# Fitting an antibody to a Henriciella thioesterase domain

The target comes from an acyl-CoA thioesterase domain-containing protein of *Henriciella* sp., and the binder is an antibody Fv. All structures and binding effects here come from computation rather than experiment.

Target sequence: MTKDAGLTDSLPDLQIKAPGDAVAKLPEGADESVLSALIIRAMQAHADSLAEARQARTVSVSLDMTGKPFAGGEVSLRSKVDRQTRTIIFMGGELCVQGDVIQKATAIFRLTEAG

Starting design: VH: QVQLQQSGAELVKPGASVKLSCTPSGFKPKSIVIQWVKQRPEQGLEWIGRIYIQYNDEKYDPKFQGKATITADTSSNTAYLQLSSLTSEDTAVYYCASSDGKGYDDGDLGYWGQGTTVTVSS VL: DIEMTQSPSSLGVSVGEKVTMSCKSSQNLRNEYDGDIGLAWYQQKPGQSPKLLIYWADTRASGVPDRFTGTGSGTDFTLTISSVKAEDLAVYYCQQGFSGVLTFGAGTKLELK

In silico complex, binder last:
């Protein structure tokens, strides 16, 4: 059964090991847009784990490629809370392939009441 | 009730190390940030660093790098401050402090431990 | 690094007087994402742990009497005690938490004349 191409439909599965710690398998030939989608999803999952009864909504994301080459294989996604206020989470993230940092990210989330 | 319980007073010799503890109670068993603050006799407050217990993620004031080591045990929600190569300048009260996470920013310290006095005697 | 400068270093007062003390930061403490100002005030009485009085520059913490007022924005902040009581004799510290590291001012000691 063939599906229409959408970024979400073509993304590797993201396995959450713990808050701020996720992995995925990167297919051969994946480009930088796949990496960007993975780190954004990983940071969102981390922010969701902090939101409890609230909702973590993205305010901004900034992505920097390091310029290092990469190939398919296991991807490690790590994120940390840089600072948290009552309603704002500031988060940093890194995507690594085979020990090399390929992409760095920062994100800001707003915690809002659900509904 | 939210409380921060600190370990007891320490009398130590120069050159030794000491490890202080801070145990939150009444906080949710989640992302707890513990701030460590030094106060020498008759002096002001100095921020040493903080740790997000859940991530074991610490940050230090540069003045305390090499002097202080902040760690945590996530299973007991306990934060630790280790001070190494003690000198008379390390004689102080050491506080742990935290926000409640609901009504304040992480840096707005609504809860303080009772303080641990460390005395370095020659 | 954000520097915090408090003045005066000490202040003599009589019970019932209005008192003001200043705190200045080397940079703006307003968080552009939520509008909150990363400036807090603490009271420390002899032999006690510090106590949070004011957060967000002007918001009283729970249980703090309304004679304590924080004002200011940007880089210039003031703590005012409208009518000093004997129990207010303490050292007062301002603190920035804007940058994710904390910086305390040197303190203002409030003492009886």
């Amino acid at each position: 059964m063939t599906k229409d191409a959408g970024l979400t439909d073509s993304l590797p599965d993201l396995q959450i090991k713990a808050p701020g710690d996720a992995v995925a398998k990167l297919p051969e030939g994946a480009d930088e847009s796949v990496l960007s989608a993975l780190i954004i999803r990983a940071m969102q999952a981390h922010a969701d784990s902090l939101a409890e009864a609230r909702q973590a909504r993205t305010v901004s994301v900034s992505l920097d490629m390091t310029g290092k080459p990469f190939a398919g294989g296991e991807v490690s996604l790590r994120s940390k809370v840089d600072r948290q206020t009552r309603t704002i989470i500031f988060m940093g993230g890194e995507l690594c392939v085979q020990g090399d940092v390929i992409q760095k990210a920062t994100a800001i989330f707003r915690l809002t009441e659900a509904g | 009730q939210v409380q921060l319980q600190q370990s007891g007073a320490e009398l130590v010799k120069p050159g030794a190390s000491v490890k202080l503890s801070c145990t939150p109670s009444g906080f949710k068993p989640k992302s707890i940030v513990i701030q460590w603050v030094k106060q020498r006799p008759e002096q002001g407050l100095e921020w040493i660093g903080r740790i997000y217990i859940q991530y074991n993620d610490e940050k230090y004031d540069p003045k305390f790098q090499g002097k202080a080591t902040i760690t945590a045990d996530t299973s007991s929600n306990t934060a630790y401050l280790q001070l190494s190569s003690l000198t008379s300048e390390d004689t102080a009260v050491y506080y742990c402090a935290s926000s409640d996470g609901k009504g304040y920013d992480d840096g707005d310290l609504g809860y303080w431990g009772q303080g641990t006095t460390v005395t370095v005697s020659s | 690094d954000i520097e915090m400068t408090q003045s005066p270093s000490s202040l003599g007062v009589s019970v019932g007087e209005k008192v003001t003390m200043s705190c200045k930061s080397s940079q703006n403490l307003r968080n552009e994402y939520d509008g909150d100002i990363g400036l807090a005030w603490y009271q420390q009485k002899p032999g006690q742990s510090p106590k949070l009085l004011i957060y967000w520059a002007d918001t009283r913490a729970s249980g703090v009497p309304d004679r304590f007022t924080g004002t200011g924005s940007g880089t210039d902040f003031t703590l005012t005690i409208s009518s000093v009581k004997a129990e207010d004799l303490a050292v007062y510290y301002c603190q920035q938490g804007f940058s994710g590291v904390l910086t305390f001012g040197a303190g203002t000691k409030l003492e009886l004349k």

Heavy- and light-chain residues carry the prefixes H: and L:, and target residues have none. Numbering runs sequentially along each chain.

The starting design sits across strands, loops and a neighbouring helix. In CDR-H2, H:Y55 lies against P19, H46 and V81 and hydrogen-bonds to H46, while H:D57 forms a salt bridge with K80. In CDR-H3, H:D105 and H:D106 bond to the backbone of R86 and Q84, respectively. From CDR-L1, L:Y33 covers a hydrophobic patch of V59, I88, F90 and I108, and its backbone bonds to R110. This design is the first lead.

## Design 1

Together, H:Y55W, H:D57L, H:D105T and L:D34I are predicted to be very harmful. The model cannot place the antibody reliably, so the new contacts are unknown. The replaced aspartates pair with K80, the R86 backbone and T85, respectively, and losing those polar links may contribute.

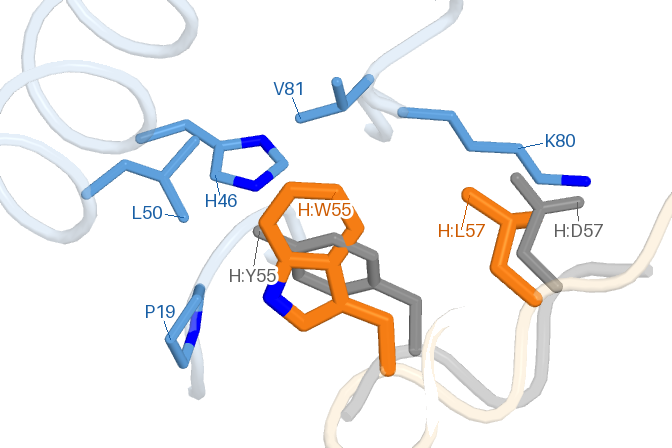
H:Y55W and H:D57L overlaid on the earlier pose near H46, K80 and V81, with old side chains gray, new ones orange and target residues blue. Each close-up shows one of several predicted models, with close polar atoms joined by dashes; a bond that most other predictions lack is treated as absent in the text.

## Design 2

With H:K30Y and H:D57Y, predicted affinity is much lower. No dependable pose emerges. Tyrosines replace a CDR-H1 lysine resting on E52 and the aspartate paired with K80, so lost charge complementarity is a possible cause.

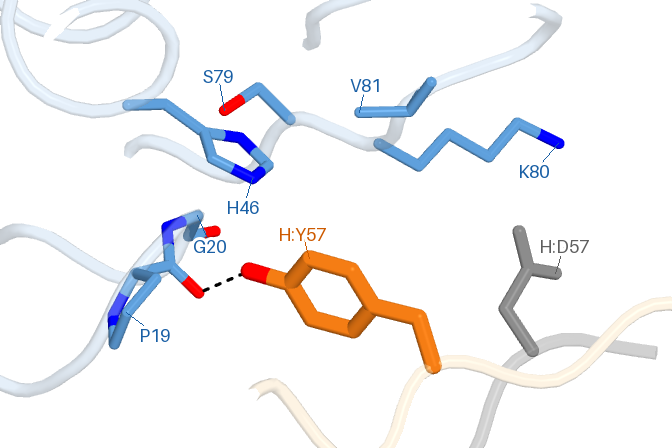
H:D57Y beside K80 and V81.

## Design 3

L:Y33N alone gives a poorer predicted binder. Its placement is uncertain, but a small polar amide probably cannot cover V59, I88, F90 and I108 as the aromatic ring does.

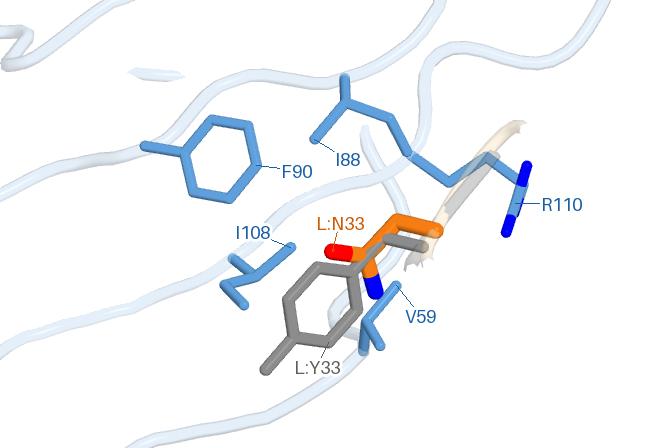
L:Y33N with V59, I88, F90 and I108.

## Design 4

The combination of H:R50Y, H:D57E, H:D105M and L:G100I is far inferior by the score. Again the pose is unresolved. Glutamate keeps the charge facing K80, but methionine cannot reproduce the aspartate's bond to R86. In the lead, H:R50 grazes V81 and D82, and L:G100 grazes R83. No single mutation can be blamed.

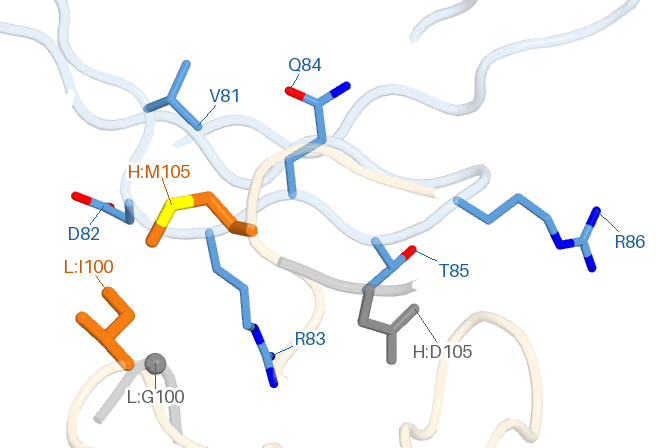
H:D105M and L:G100I overlaid on the earlier pose along V81 to R86.

## Design 5

Pairing H:D57Y with H:D105L lowers predicted affinity sharply. There is no trustworthy pose to inspect, but both mutations put hydrophobic bulk where a carboxylate meets a polar partner, K80 or the R86 backbone.

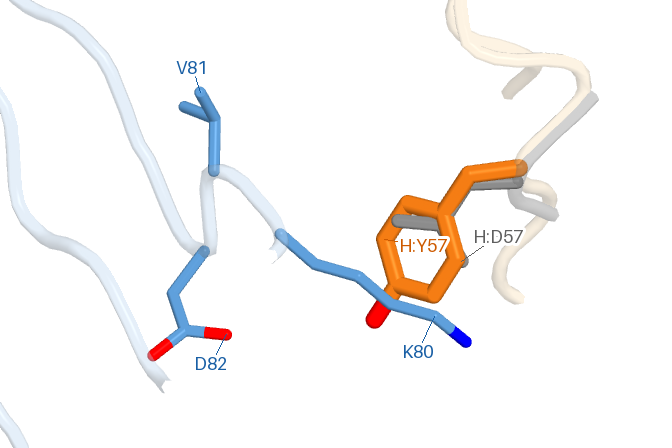
H:D57Y overlaid on the earlier pose near K80, V81 and D82.

## Design 6

H:R50F, H:Y55F, H:Y104T and L:Y33V make a much poorer predicted binder, with no settled pose. At H:55, phenylalanine lacks the hydroxyl for bonding to H46, and at L:33 valine offers the hydrophobic patch less surface. The mutations at H:50 and H:104, which only brush the target in the lead, could also contribute.

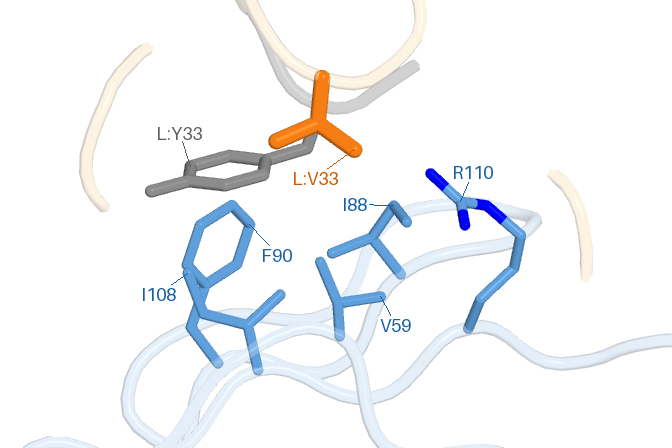
L:Y33V overlaid on the earlier pose near V59, I88, F90 and I108.

## Design 7

H:K30W is predicted to be harmless, though no improvement. The lysine rests on E52, whereas the tryptophan leans on P19, apparently an even trade. The starting design remains the current lead.

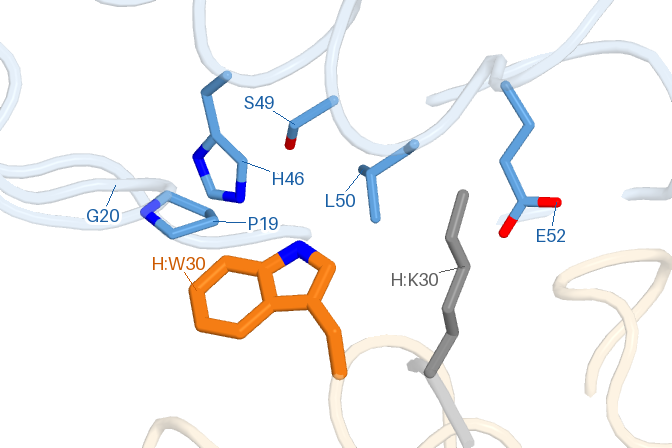
H:K30W with P19 and E52.

## Design 8

Predicted affinity is higher with H:S31N and L:N31E. In CDR-L1, an asparagine that skims R83, T85 and F90 becomes a glutamate that forms a salt bridge with R83 and packs against F90. H:31 only brushes L50, before and after. The charge pair is the likelier explanation, though neither mutation is tested alone. Both carry forward in the new lead.

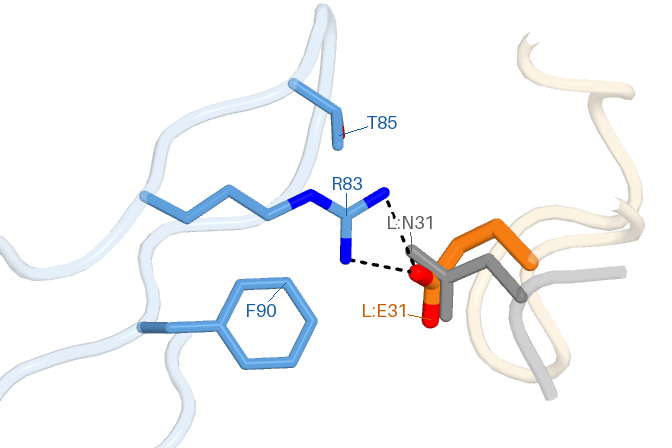
L:N31E with R83, T85 and F90.

## Design 9

H:Y52I, L:Y33M, L:S99Y and L:G100S are collectively predicted to be harmful. Methionine still reaches V59, I88 and I108, but the F90 contact and the bond to R110 disappear. H:52 loses its packing on V81, and neither new CDR-L3 residue holds a contact. H:R50 and H:D106 also lose backbone bonds to D82 and Q84. L:F98 gains packing on R83, apparently too little to compensate.

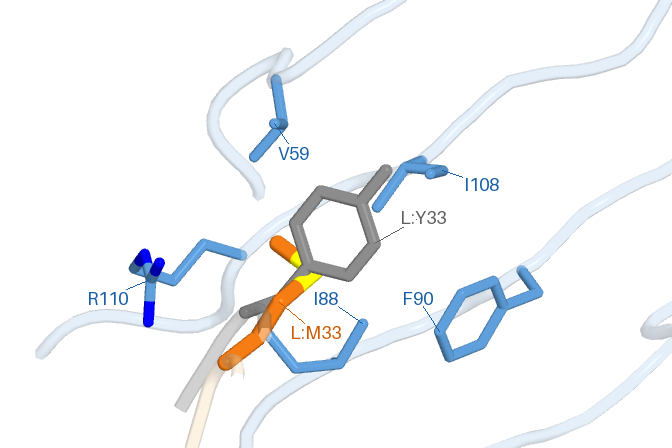
L:Y33M with V59, I88, F90 and I108.

## Design 10

L:E31D leaves predicted affinity about level. The shorter acid keeps the R83 salt bridge but no longer packs on F90, while several heavy-chain hydrogen bonds rearrange. Charge seems to matter more than length here. The lead keeps its glutamate.

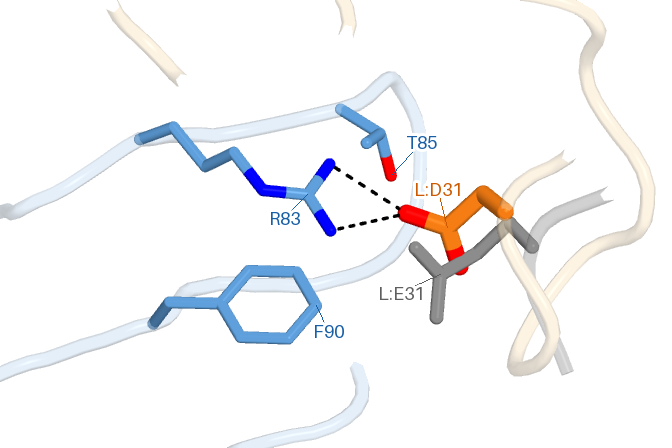
L:E31D beside R83 and F90.

## Design 11

Combining H:N31K with L:E31D is neither superior nor inferior by the score. Aspartate again pairs with R83. The lysine replaces a glancing contact with L50 and brings its positive charge near R54, with no evident penalty. The lead is unchanged.

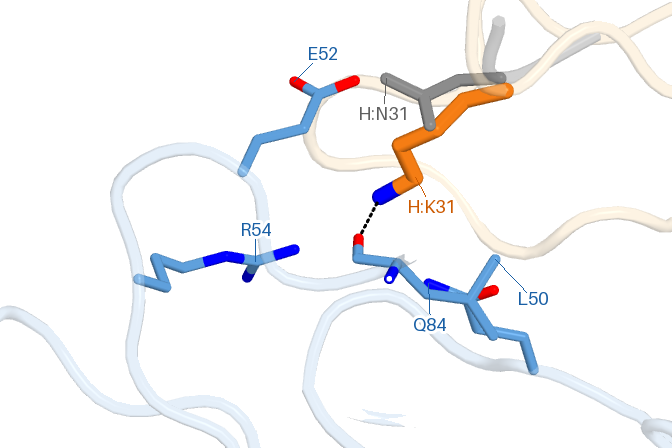
H:N31K near L50, E52 and R54.

## Design 12

H:D57N, H:D106N, L:Y33R and L:F98L yield an equivalent predicted binder, so the lead stands. H:N57 keeps the lead's bond to the V81 backbone but leaves K80. L:R33 still packs on I88 and F90, presumably through its long stem, and retains the backbone bond to R110.

H:106 releases Q84, L:98 releases R83, and H:D105 loses its hold on T85 and R86. New contacts from H:Y52 to R83 and Q84, and from H:Y55 to K80, may offset those losses.

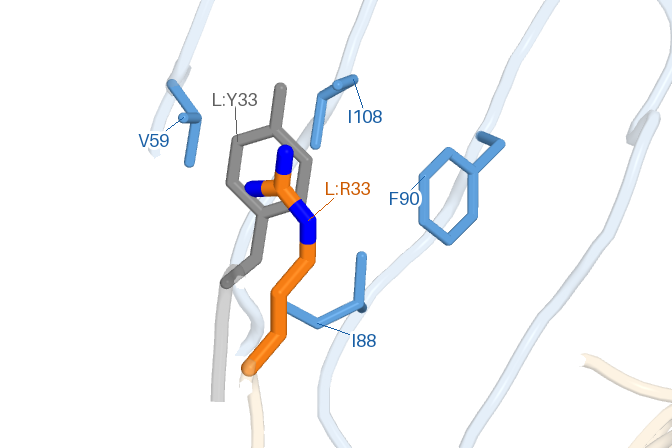
L:Y33R with V59, I88, F90 and I108.

## Design 13

H:D106Y is predicted to be very helpful. Where the aspartate bonds to the Q84 backbone, the tyrosine packs on T85 and bonds to the R86 backbone, taking that role from H:D105. A ring with a hydroxyl can both cover this loop and satisfy its polar groups.

Further away, H:N31 gains hydrogen bonds to S49, L50 and E52, while the L:E31 salt bridge and the H:R50 bond to D82 lapse. The benefit may therefore come partly from the whole antibody settling differently. This becomes the current lead.

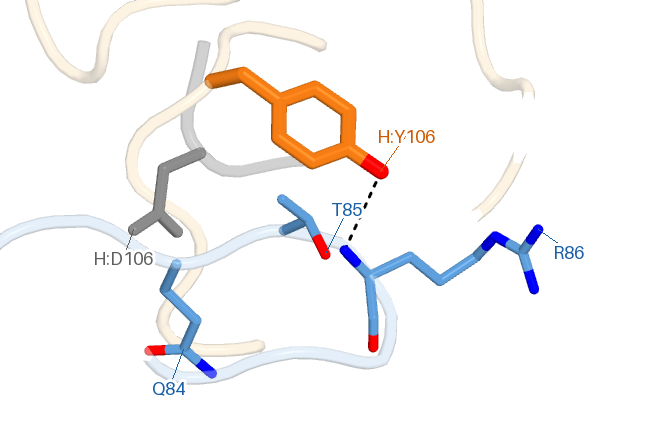
H:D106Y with Q84, T85 and R86.

## Design 14

Adding H:P29S, H:Q54R, L:G38H and L:F98Y produces a better predicted binder. H:S29 and H:R54 turn fleeting contacts into hydrogen bonds with E52 and S49, respectively. L:H38 packs on T85, which glycine does not reach, and L:Y98 preserves the backbone bond to R83.

The L:E31 salt bridge and the H:D105 bond to R86 return, although L:D34 loses bonds to T87. Filling out the polar rim plausibly helps, but the credit belongs to the group. All four mutations join the lead.

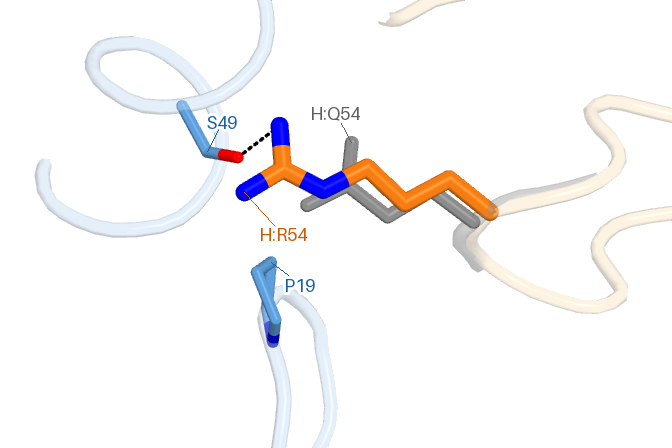
H:Q54R near P19 and S49.

## Design 15

With L:E31K, L:Y33I, L:H38T and L:S99A, the design is far inferior by the score. Its pose is unreliable, so explanations are tentative. Lysine would face R83 with a like charge, and smaller side chains would cover less of the hydrophobic patch and T85. L:S99 only grazes R83 in the lead.

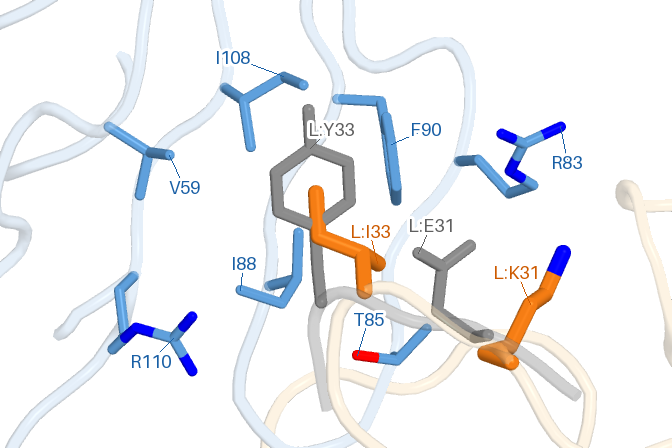
L:Y33I and L:E31K near R83, V59, I88, F90 and I108.

## Design 16

H:K102L makes no real difference to predicted affinity. The CDR-H3 lysine skims R54 and R86, and the leucine skims only R86. Removing a positive charge this peripheral seems to gain nothing, and the mutation is not kept.

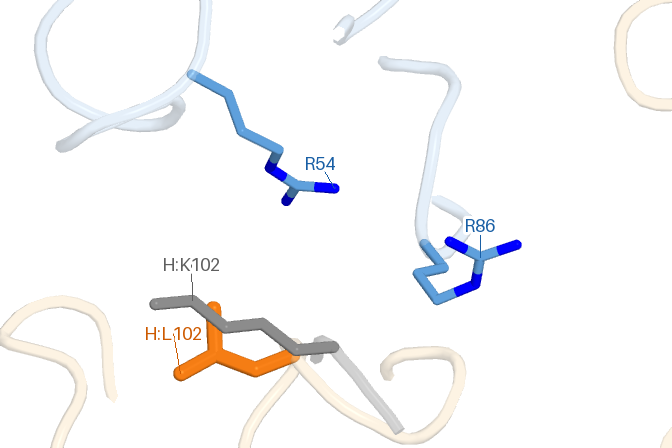
H:K102L near R54 and R86.

## What the target wants

The best overall is design 14, a far better predicted binder than the start, with a confidently modelled interface. It carries H:P29S, H:S31N, H:Q54R, H:D106Y, L:N31E, L:G38H and L:F98Y.

Final design: VH: QVQLQQSGAELVKPGASVKLSCTPSGFKSKNIVIQWVKQRPEQGLEWIGRIYIRYNDEKYDPKFQGKATITADTSSNTAYLQLSSLTSEDTAVYYCASSDGKGYDYGDLGYWGQGTTVTVSS VL: DIEMTQSPSSLGVSVGEKVTMSCKSSQNLREEYDGDIHLAWYQQKPGQSPKLLIYWADTRASGVPDRFTGTGSGTDFTLTISSVKAEDLAVYYCQQGYSGVLTFGAGTKLELK

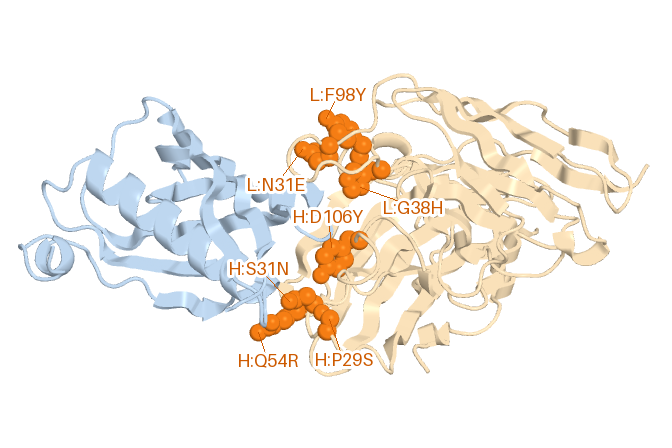
The final complex, with the target pale blue, the binder pale orange and side chains that differ from the start as orange spheres.

The predictions favor a large side chain at L:33 over V59, I88, F90 and I108. Tyrosine covers the whole patch, and arginine is tolerated in one combination. They also favor an acid at L:31 facing R83, and tyrosine at H:106, the clearest single gain. In the final model that tyrosine packs on Q84, while H:D105 bonds to the R86 backbone.

Around S49, L50 and E52, the favored design offers hydrogen-bonding side chains at H:29, H:31 and H:54, supported by the rings of H:Y52 and H:Y55. L:D34 and L:H38 meet T85. H:30 and H:102 appear more forgiving.

The predictions argue against a small side chain at L:33. Hydrophobic replacements for H:D57 or H:D105, and a positive charge at L:31, also look risky, although these appear only alongside other mutations.